The target is an ACT domain-containing protein from Pseudomonadota.

Target sequence: MSDCASFTVARFTVLAEAYPGLLSRVLEPFAKRDLTPDRLRAQREGEYLRVEIGLDAMPVEMLHLVAGNLGQIVGVLRVEAMEGRHIRLAA

Starting binder: MVVERREIRVGNLRIIFELDEDGELTIRFYNKKGELLVEVPRPTPLTVDDFLFLVRMFGKKNR

Predicted structure:
């Protein structure tokens, strides 16, 4: 792994069913890659939970990998990943 | 209506719990500078393991 590190400010938005353990599952893709989120905000929207996860120094090459991991979590309906440049990912 | 509010410190985190009359819990983590790092609104189903994971992830210092 050479100098592949371009970093960006990133925000992942996960819309999911609100169930016990969801937040741990959402955080696992970050923990497994040694990424430390800077902020997490969950917001209840009816029976769903909107979880926003912010990183100030997200490796650009990992962004789509994490978005893919988030989309595989049981109960996740939608994943959006945004960086300094606009990017959209459908779940 | 909040019926109980409790604050604890875990390392560099200030963690505030607010319990409402329906038994729903809101949790907020603040850093030493008073910046809000984590907000988990009521009602959110949260396990002890979820909480501990949040503390571990957001209580880290630069390493």
């Amino acid at each position: 792994m050479s100098d592949c590190a371009s970093f960006t400010v990133a925000r992942f938005t996960v819309l999911a069913e609100a169930y016990p353990g969801l937040l741990s599952r959402v955080l696992e893709p970050f923990a497994k890659r040694d990424l430390t989120p800077d902020r997490l905000r969950a917001q209840r929207e009816g029976e769903y939970l909107r979880v926003e996860i912010g990183l100030d120094a997200m490796p650009v090459e990992m962004l789509h990998l994490v978005a893919g991991n988030l989309g595989q979590i049981v109960g996740v309906l939608r994943v959006e990943a945004m960086e300094g440049r606009h990017i959209r990912l459908a779940a | 209506m909040v019926v109980e509010r409790r604050e604890i410190r875990v390392g560099n985190l200030r963690i505030i719990f607010e319990l409402d009359e329906d038994g729903e819990l809101t949790i907020r983590f603040y850093n030493k500078k008073g910046e809000l790092l984590v907000e988990v609104p009521r009602p959110t189903p949260l396990t002890v393991d979820d909480f501990l994971f949040l503390v571990r992830m957001f209580g880290k210092k630069n390493r």

All structures and outcomes here are model predictions, untested by experiment.

Problem. The first design has phenylalanine in place of Leu36, valine in place of Leu37, and glutamine in place of both Glu39 and Arg42. Binder Leu37 and Glu39 make backbone hydrogen bonds with a target strand, Glu39 forms a salt bridge with target Arg41, and the other two graze target arginines. Weaker or stronger?

Solution. Much weaker, by prediction, so the starting binder remains the current lead. No reliable binding pose emerges to show which substitution is responsible.

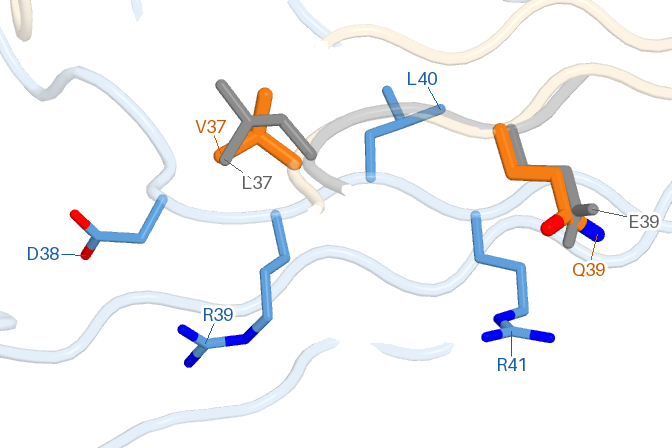
Glutamine in place of Glu39 and valine in place of Leu37 near target Arg39, Leu40 and Arg41, with old side chains gray, new ones orange and target residues blue. Each close-up shows one of several predicted models, with close polar atoms joined by dashes; the text follows the consensus of the predictions, so the two can differ.

Problem. Take aspartate in place of Leu37, glutamine of Glu39, valine of Leu46 and tyrosine of Phe58. Beyond the strand pairing, binder Leu46 touches target Leu23, and Phe58 covers target Pro37 through Leu40. Does this design gain or lose affinity?

Solution. It loses predicted affinity heavily. Its placement is uncertain, and the four effects cannot be separated.

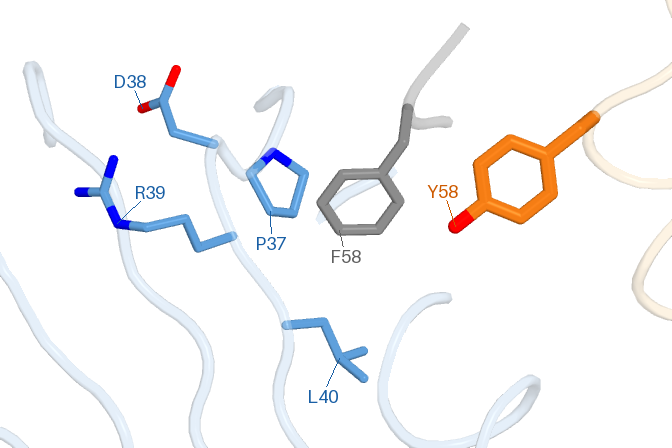
Tyrosine in place of Phe58, overlaid on the lead's pose beside target Pro37 through Leu40.

Problem. Consider glutamine in place of Leu36, alanine of Leu46, histidine of Met57 and tyrosine of Phe58. Binder Met57, next to Phe58, rests against target Leu27, Ala31 and Pro37. Does this design bind more tightly than the current lead?

Solution. No; modelled binding is far weaker, without a dependable pose. Smaller or more polar side chains may weaken the nonpolar packing.

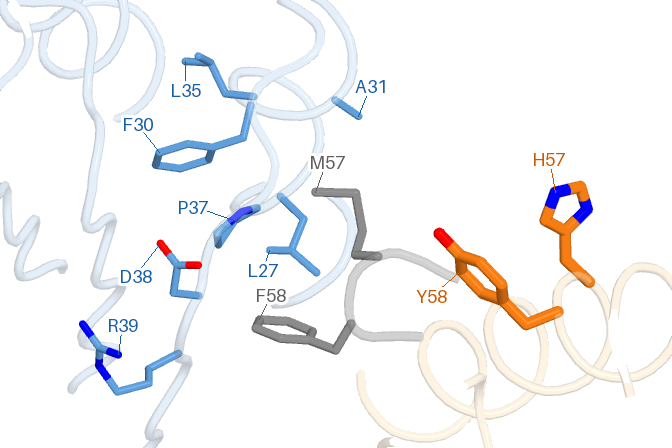
Histidine in place of Met57 and tyrosine in place of Phe58, overlaid on the lead's pose near target Leu27, Ala31 and Pro37.

Problem. Binder Pro45 meets target Ala18, Tyr19 and Pro20, while Phe53 lies along the target helix. Would arginine in place of Pro45 and leucine of Phe53, with glutamate and alanine in place of strand-pairing Leu37 and Glu39, compromise the hold?

Solution. Yes, probably severely. With no convincing pose, the cause stays open.

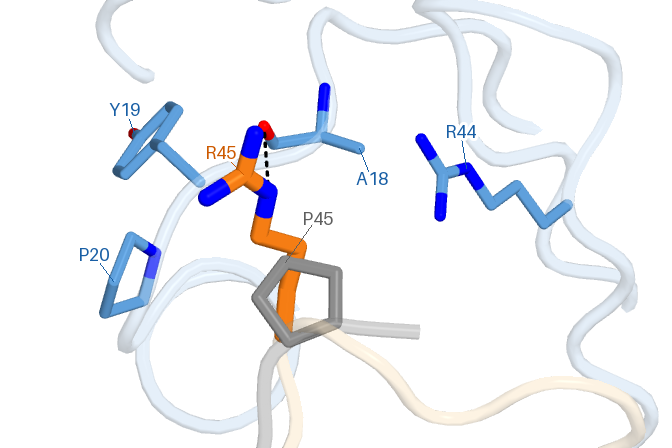
Arginine in place of Pro45, near target Ala18, Tyr19 and Pro20.

Problem. Binder Asp50 hydrogen-bonds to the backbone of target Gly21 and Ser24, and to the Ser24 side chain. Would serine in place of Asp50 help or hurt?

Solution. Hurt, and badly, in the prediction. No pose is trustworthy, but serine is plausibly too short to keep these bonds.

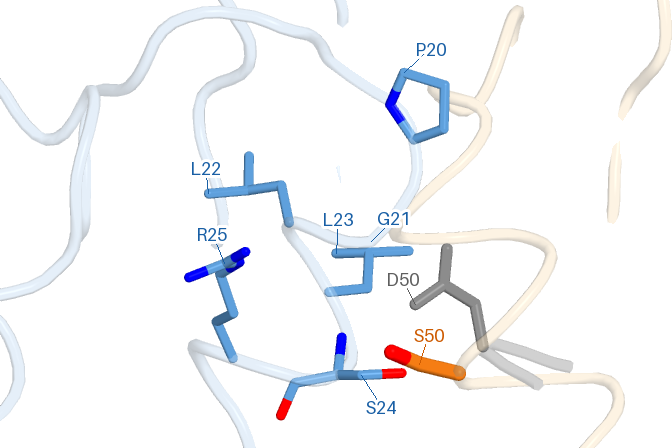
Serine in place of Asp50, overlaid on the lead's pose near target Gly21 and Ser24.

Problem. Try tryptophan in place of Glu39, tyrosine of Pro43, arginine of Phe53 and methionine of Leu54. Binder Pro43 contacts target Arg44, and Leu54 sits against target Leu27 and Leu40. Weaker or stronger?

Solution. Far weaker, as computed, with no settled pose. A charge beside target Leu27 is one possible cause among several.

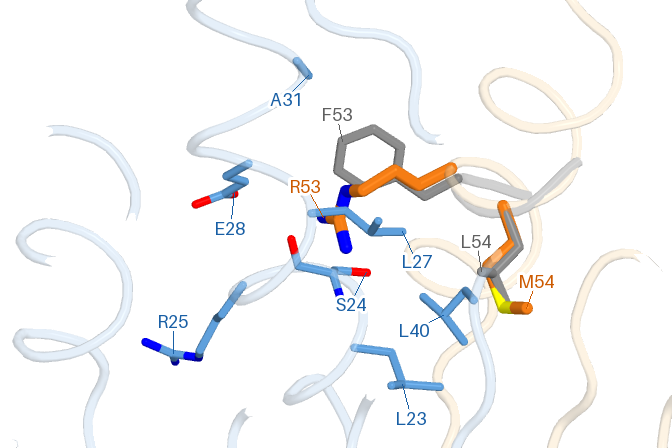
Arginine in place of Phe53 and methionine in place of Leu54, overlaid on the lead's pose near target Leu27 and Leu40.

Problem. Now put aspartate in place of both Glu39 and Pro45, valine in place of Arg42, and asparagine in place of Asp50. The originals contact the target's strand and its stretch from Ala18 to Ser24. Is affinity gained or lost?

Solution. Predicted affinity is lost. The pose is too uncertain to explain why.

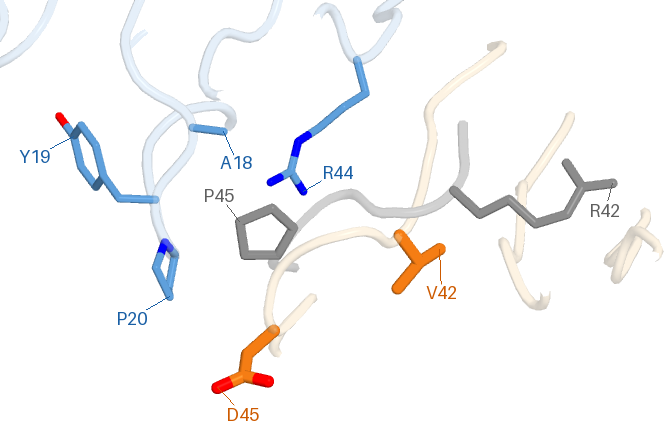
Aspartate in place of Pro45 and valine in place of Arg42, near target Tyr19 and Arg44.

Problem. This design has arginine in place of Leu37, leucine in place of Thr44, and tyrosine in place of both Glu39 and Asp50. Binder Thr44 touches target Leu49; the others supply hydrogen bonds. Does it bind more tightly than the current lead?

Solution. No; binding is expected to be weaker. No clear pose points to a culprit.

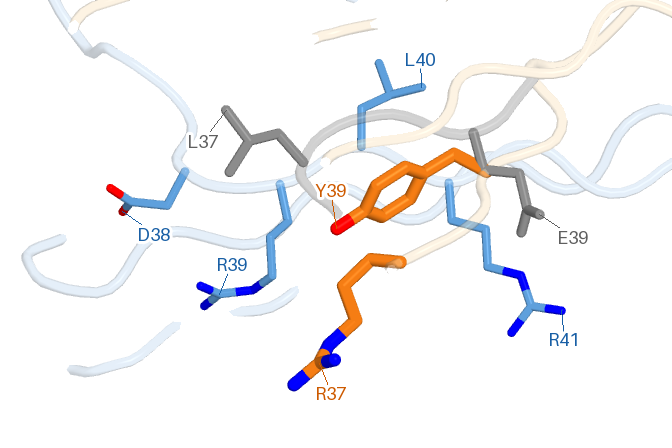
Tyrosine in place of Glu39 and arginine in place of Leu37, overlaid on the lead's pose near target Arg39 and Arg41.

Problem. Binder Leu36 only brushes target Arg39. Would glutamate in place of Leu36 compromise the hold?

Solution. Yes, the model suggests so, and the pose becomes unreliable. Opposite charges might seem attractive here, and so faint a contact does not explain the loss.

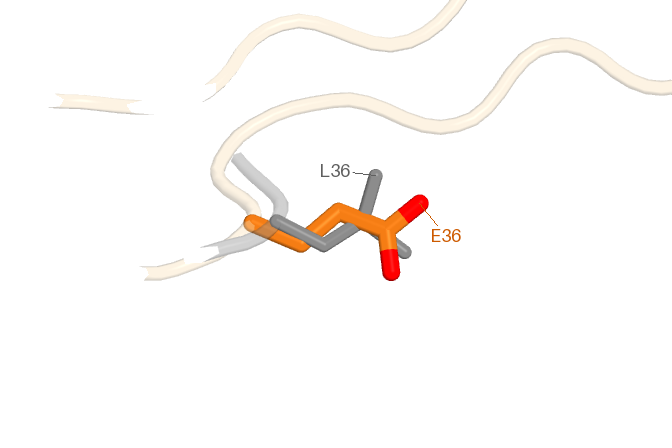
Glutamate in place of Leu36, with no target residue close enough to draw.

Problem. Binder Phe58 spreads over target Pro37, Asp38, Arg39 and Leu40. Would arginine in place of Phe58 help or hurt?

Solution. It hurts predicted binding greatly, leaving no credible pose. This patch seems to prefer a nonpolar ring, despite its aspartate.

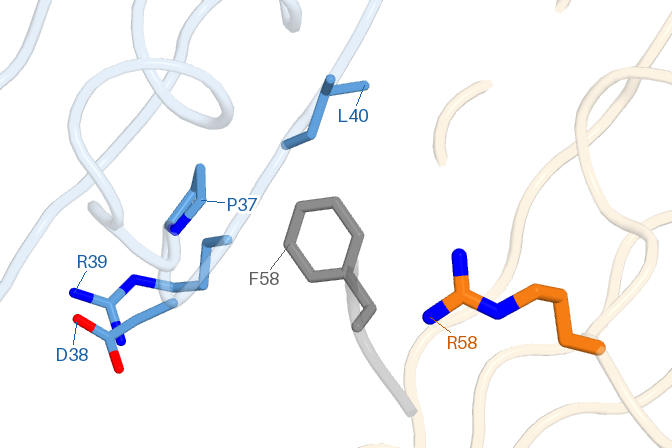
Arginine in place of Phe58, overlaid on the lead's pose beside target Pro37 through Leu40.

Problem. Weaker or stronger: the binder with phenylalanine in place of Leu54, which nestles against target Leu27 and Leu40?

Solution. Much weaker in the model, with placement unresolved. Both residues are hydrophobic, so the ring's size or shape is the likely trouble.

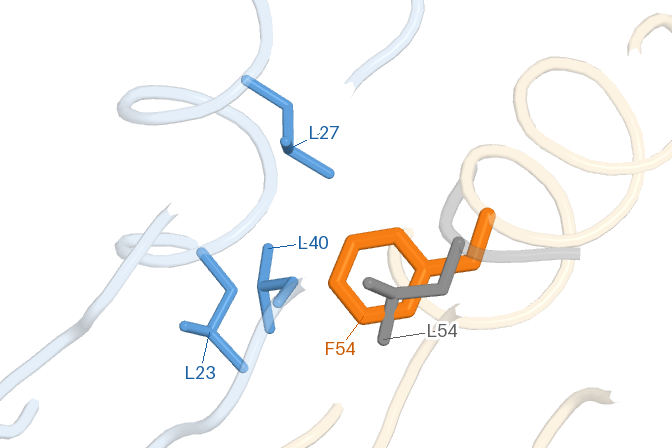
Phenylalanine in place of Leu54, near target Leu23, Leu27 and Leu40.

Problem. Take isoleucine in place of Thr44, the binder loop residue touching target Leu49. Tell me whether it gains or loses affinity.

Solution. It gains a great deal of predicted affinity and becomes the current lead. Ile44 keeps target Leu49 and adds target Leu23 and Arg44, although binder Phe53 loses target Glu28. Isoleucine retains threonine's branching while adding nonpolar surface, which probably suits the two leucines.

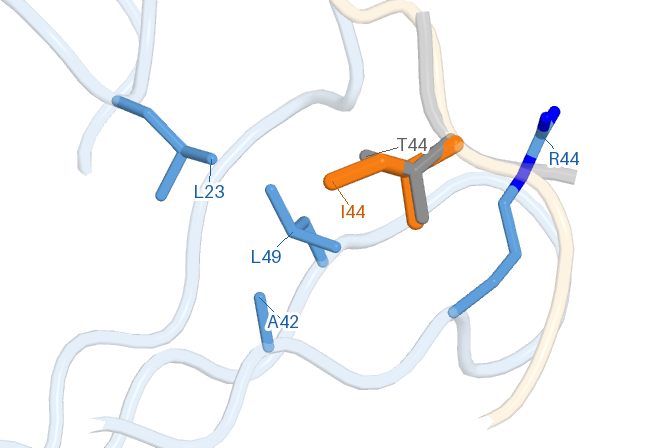
Isoleucine in place of Thr44, near target Leu23, Arg44 and Leu49.

Problem. Keeping Ile44, add phenylalanine in place of Leu37, serine of Pro41, methionine of Phe53 and arginine of Phe58. Binder Pro41 now touches target Gln43, and Phe53 touches target Ser24, Leu27 and Ala31. Is binding tighter than in the current lead?

Solution. No; computed binding is far weaker. Ser41 gains a backbone bond to target Ala42, but Met53 misses target Ala31 and Arg58 finds no lasting contact. Lost packing probably outweighs new hydrogen bonds, consistent with Arg58's earlier result alone.

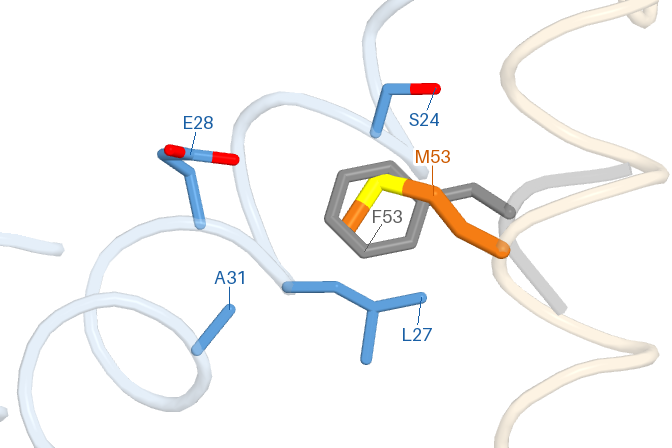
Methionine in place of Phe53, near target Ser24, Leu27 and Ala31.

Problem. Binder Pro45 rests on target Ala18, Tyr19 and Pro20. Would tryptophan in place of Pro45 compromise the hold?

Solution. Yes, a large loss is predicted. Trp45 leaves that loop for target Leu23, Ala42, Arg44 and Leu49. Binder Ile44 loses both leucines, and Asp50 its bond to target Gly21. In this setting, the ring appears to displace its neighbor.

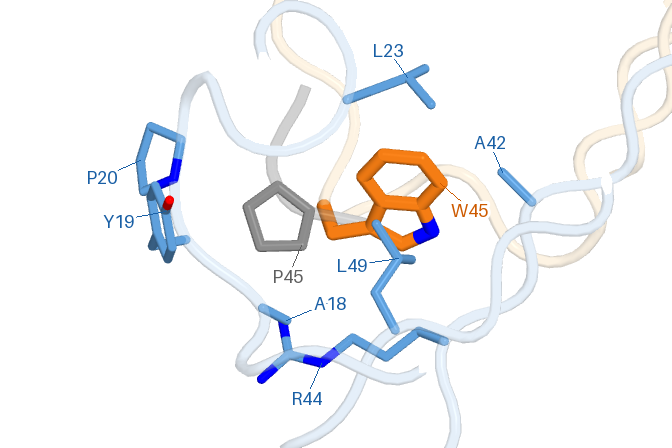
Tryptophan in place of Pro45, with target Tyr19, Leu23, Arg44 and Leu49.

Problem. Binder Asp50 bonds to target Gly21 and Ser24 and now touches target Leu23. Would asparagine in place of Asp50 help or hurt?

Solution. Hurt, sharply, as modelled. Asn50 keeps only the bond to the target Ser24 side chain, and binder Phe53 and Leu54 lose packing. The backbone bonds apparently depend on aspartate's charged pair of acceptor oxygens.

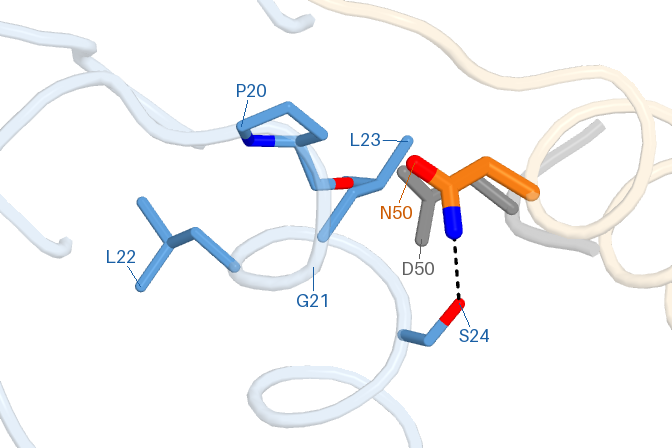
Asparagine in place of Asp50, near target Gly21 and Ser24.

Problem. Consider lysine in place of Arg6, leucine in place of both Val40 and Pro41, and tryptophan in place of Pro45. Binder Arg6 has no stable target contact, Val40 grazes target Ala42, Pro41 touches target Gln43, and Pro45 meets the target loop. Weaker or stronger?

Solution. Stronger, by prediction, making this the current lead. Binder Leu41 forms backbone bonds with target Ala42 and Arg44, plausibly helped by the amide hydrogen that proline lacks. Binder Leu40 makes only light contacts, and Lys6 no steady ones. Trp45 now lies on target Ala18, Tyr19 and Pro20, though Ile44 again loses both target leucines. Tryptophan's effect seems to depend on context, and no single substitution can take the credit.

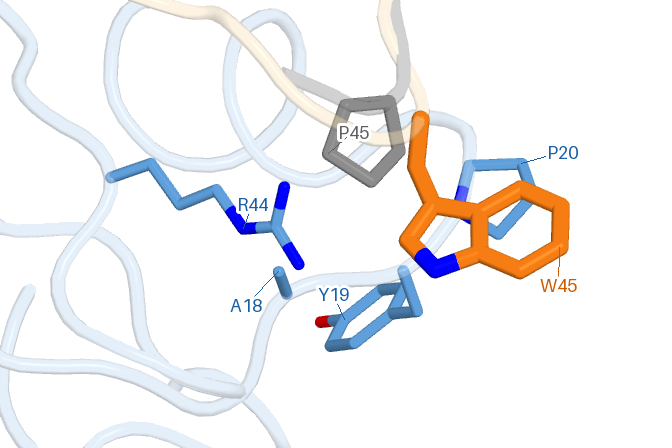
Tryptophan in place of Pro45, near target Ala18, Tyr19, Pro20 and Arg44.

The best design carries Lys6, Leu40, Leu41, Ile44 and Trp45, and is predicted to bind far better than the start.

Final binder: MVVERKEIRVGNLRIIFELDEDGELTIRFYNKKGELLVELLRPIWLTVDDFLFLVRMFGKKNR

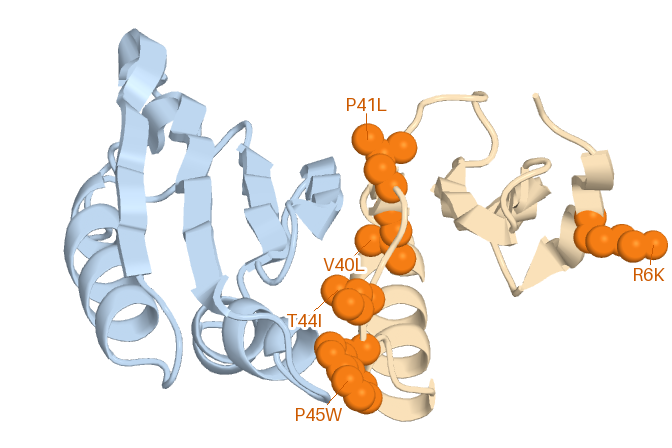
The final complex, with target pale blue, binder pale orange and side chains that differ from the start as orange spheres.

What does this target want? The predictions favor a binder strand whose positions 37, 39 and 41 pair with the backbone of target Leu40, Ala42 and Arg44, with Glu39 facing target Arg41. On the binder helix, they favor Asp50 bonding to target Gly21 and Ser24, and nonpolar Phe53, Leu54, Met57 and Phe58 covering target Leu27, Ala31, Pro37 and Leu40. In the binder loop, they favor isoleucine over threonine at 44, and a ring at 45 lying on target Ala18 through Pro20.

They argue against serine or asparagine at binder position 50, phenylalanine at 54, arginine at 58, glutamate at 36, and tryptophan at 45 without its accompanying substitutions.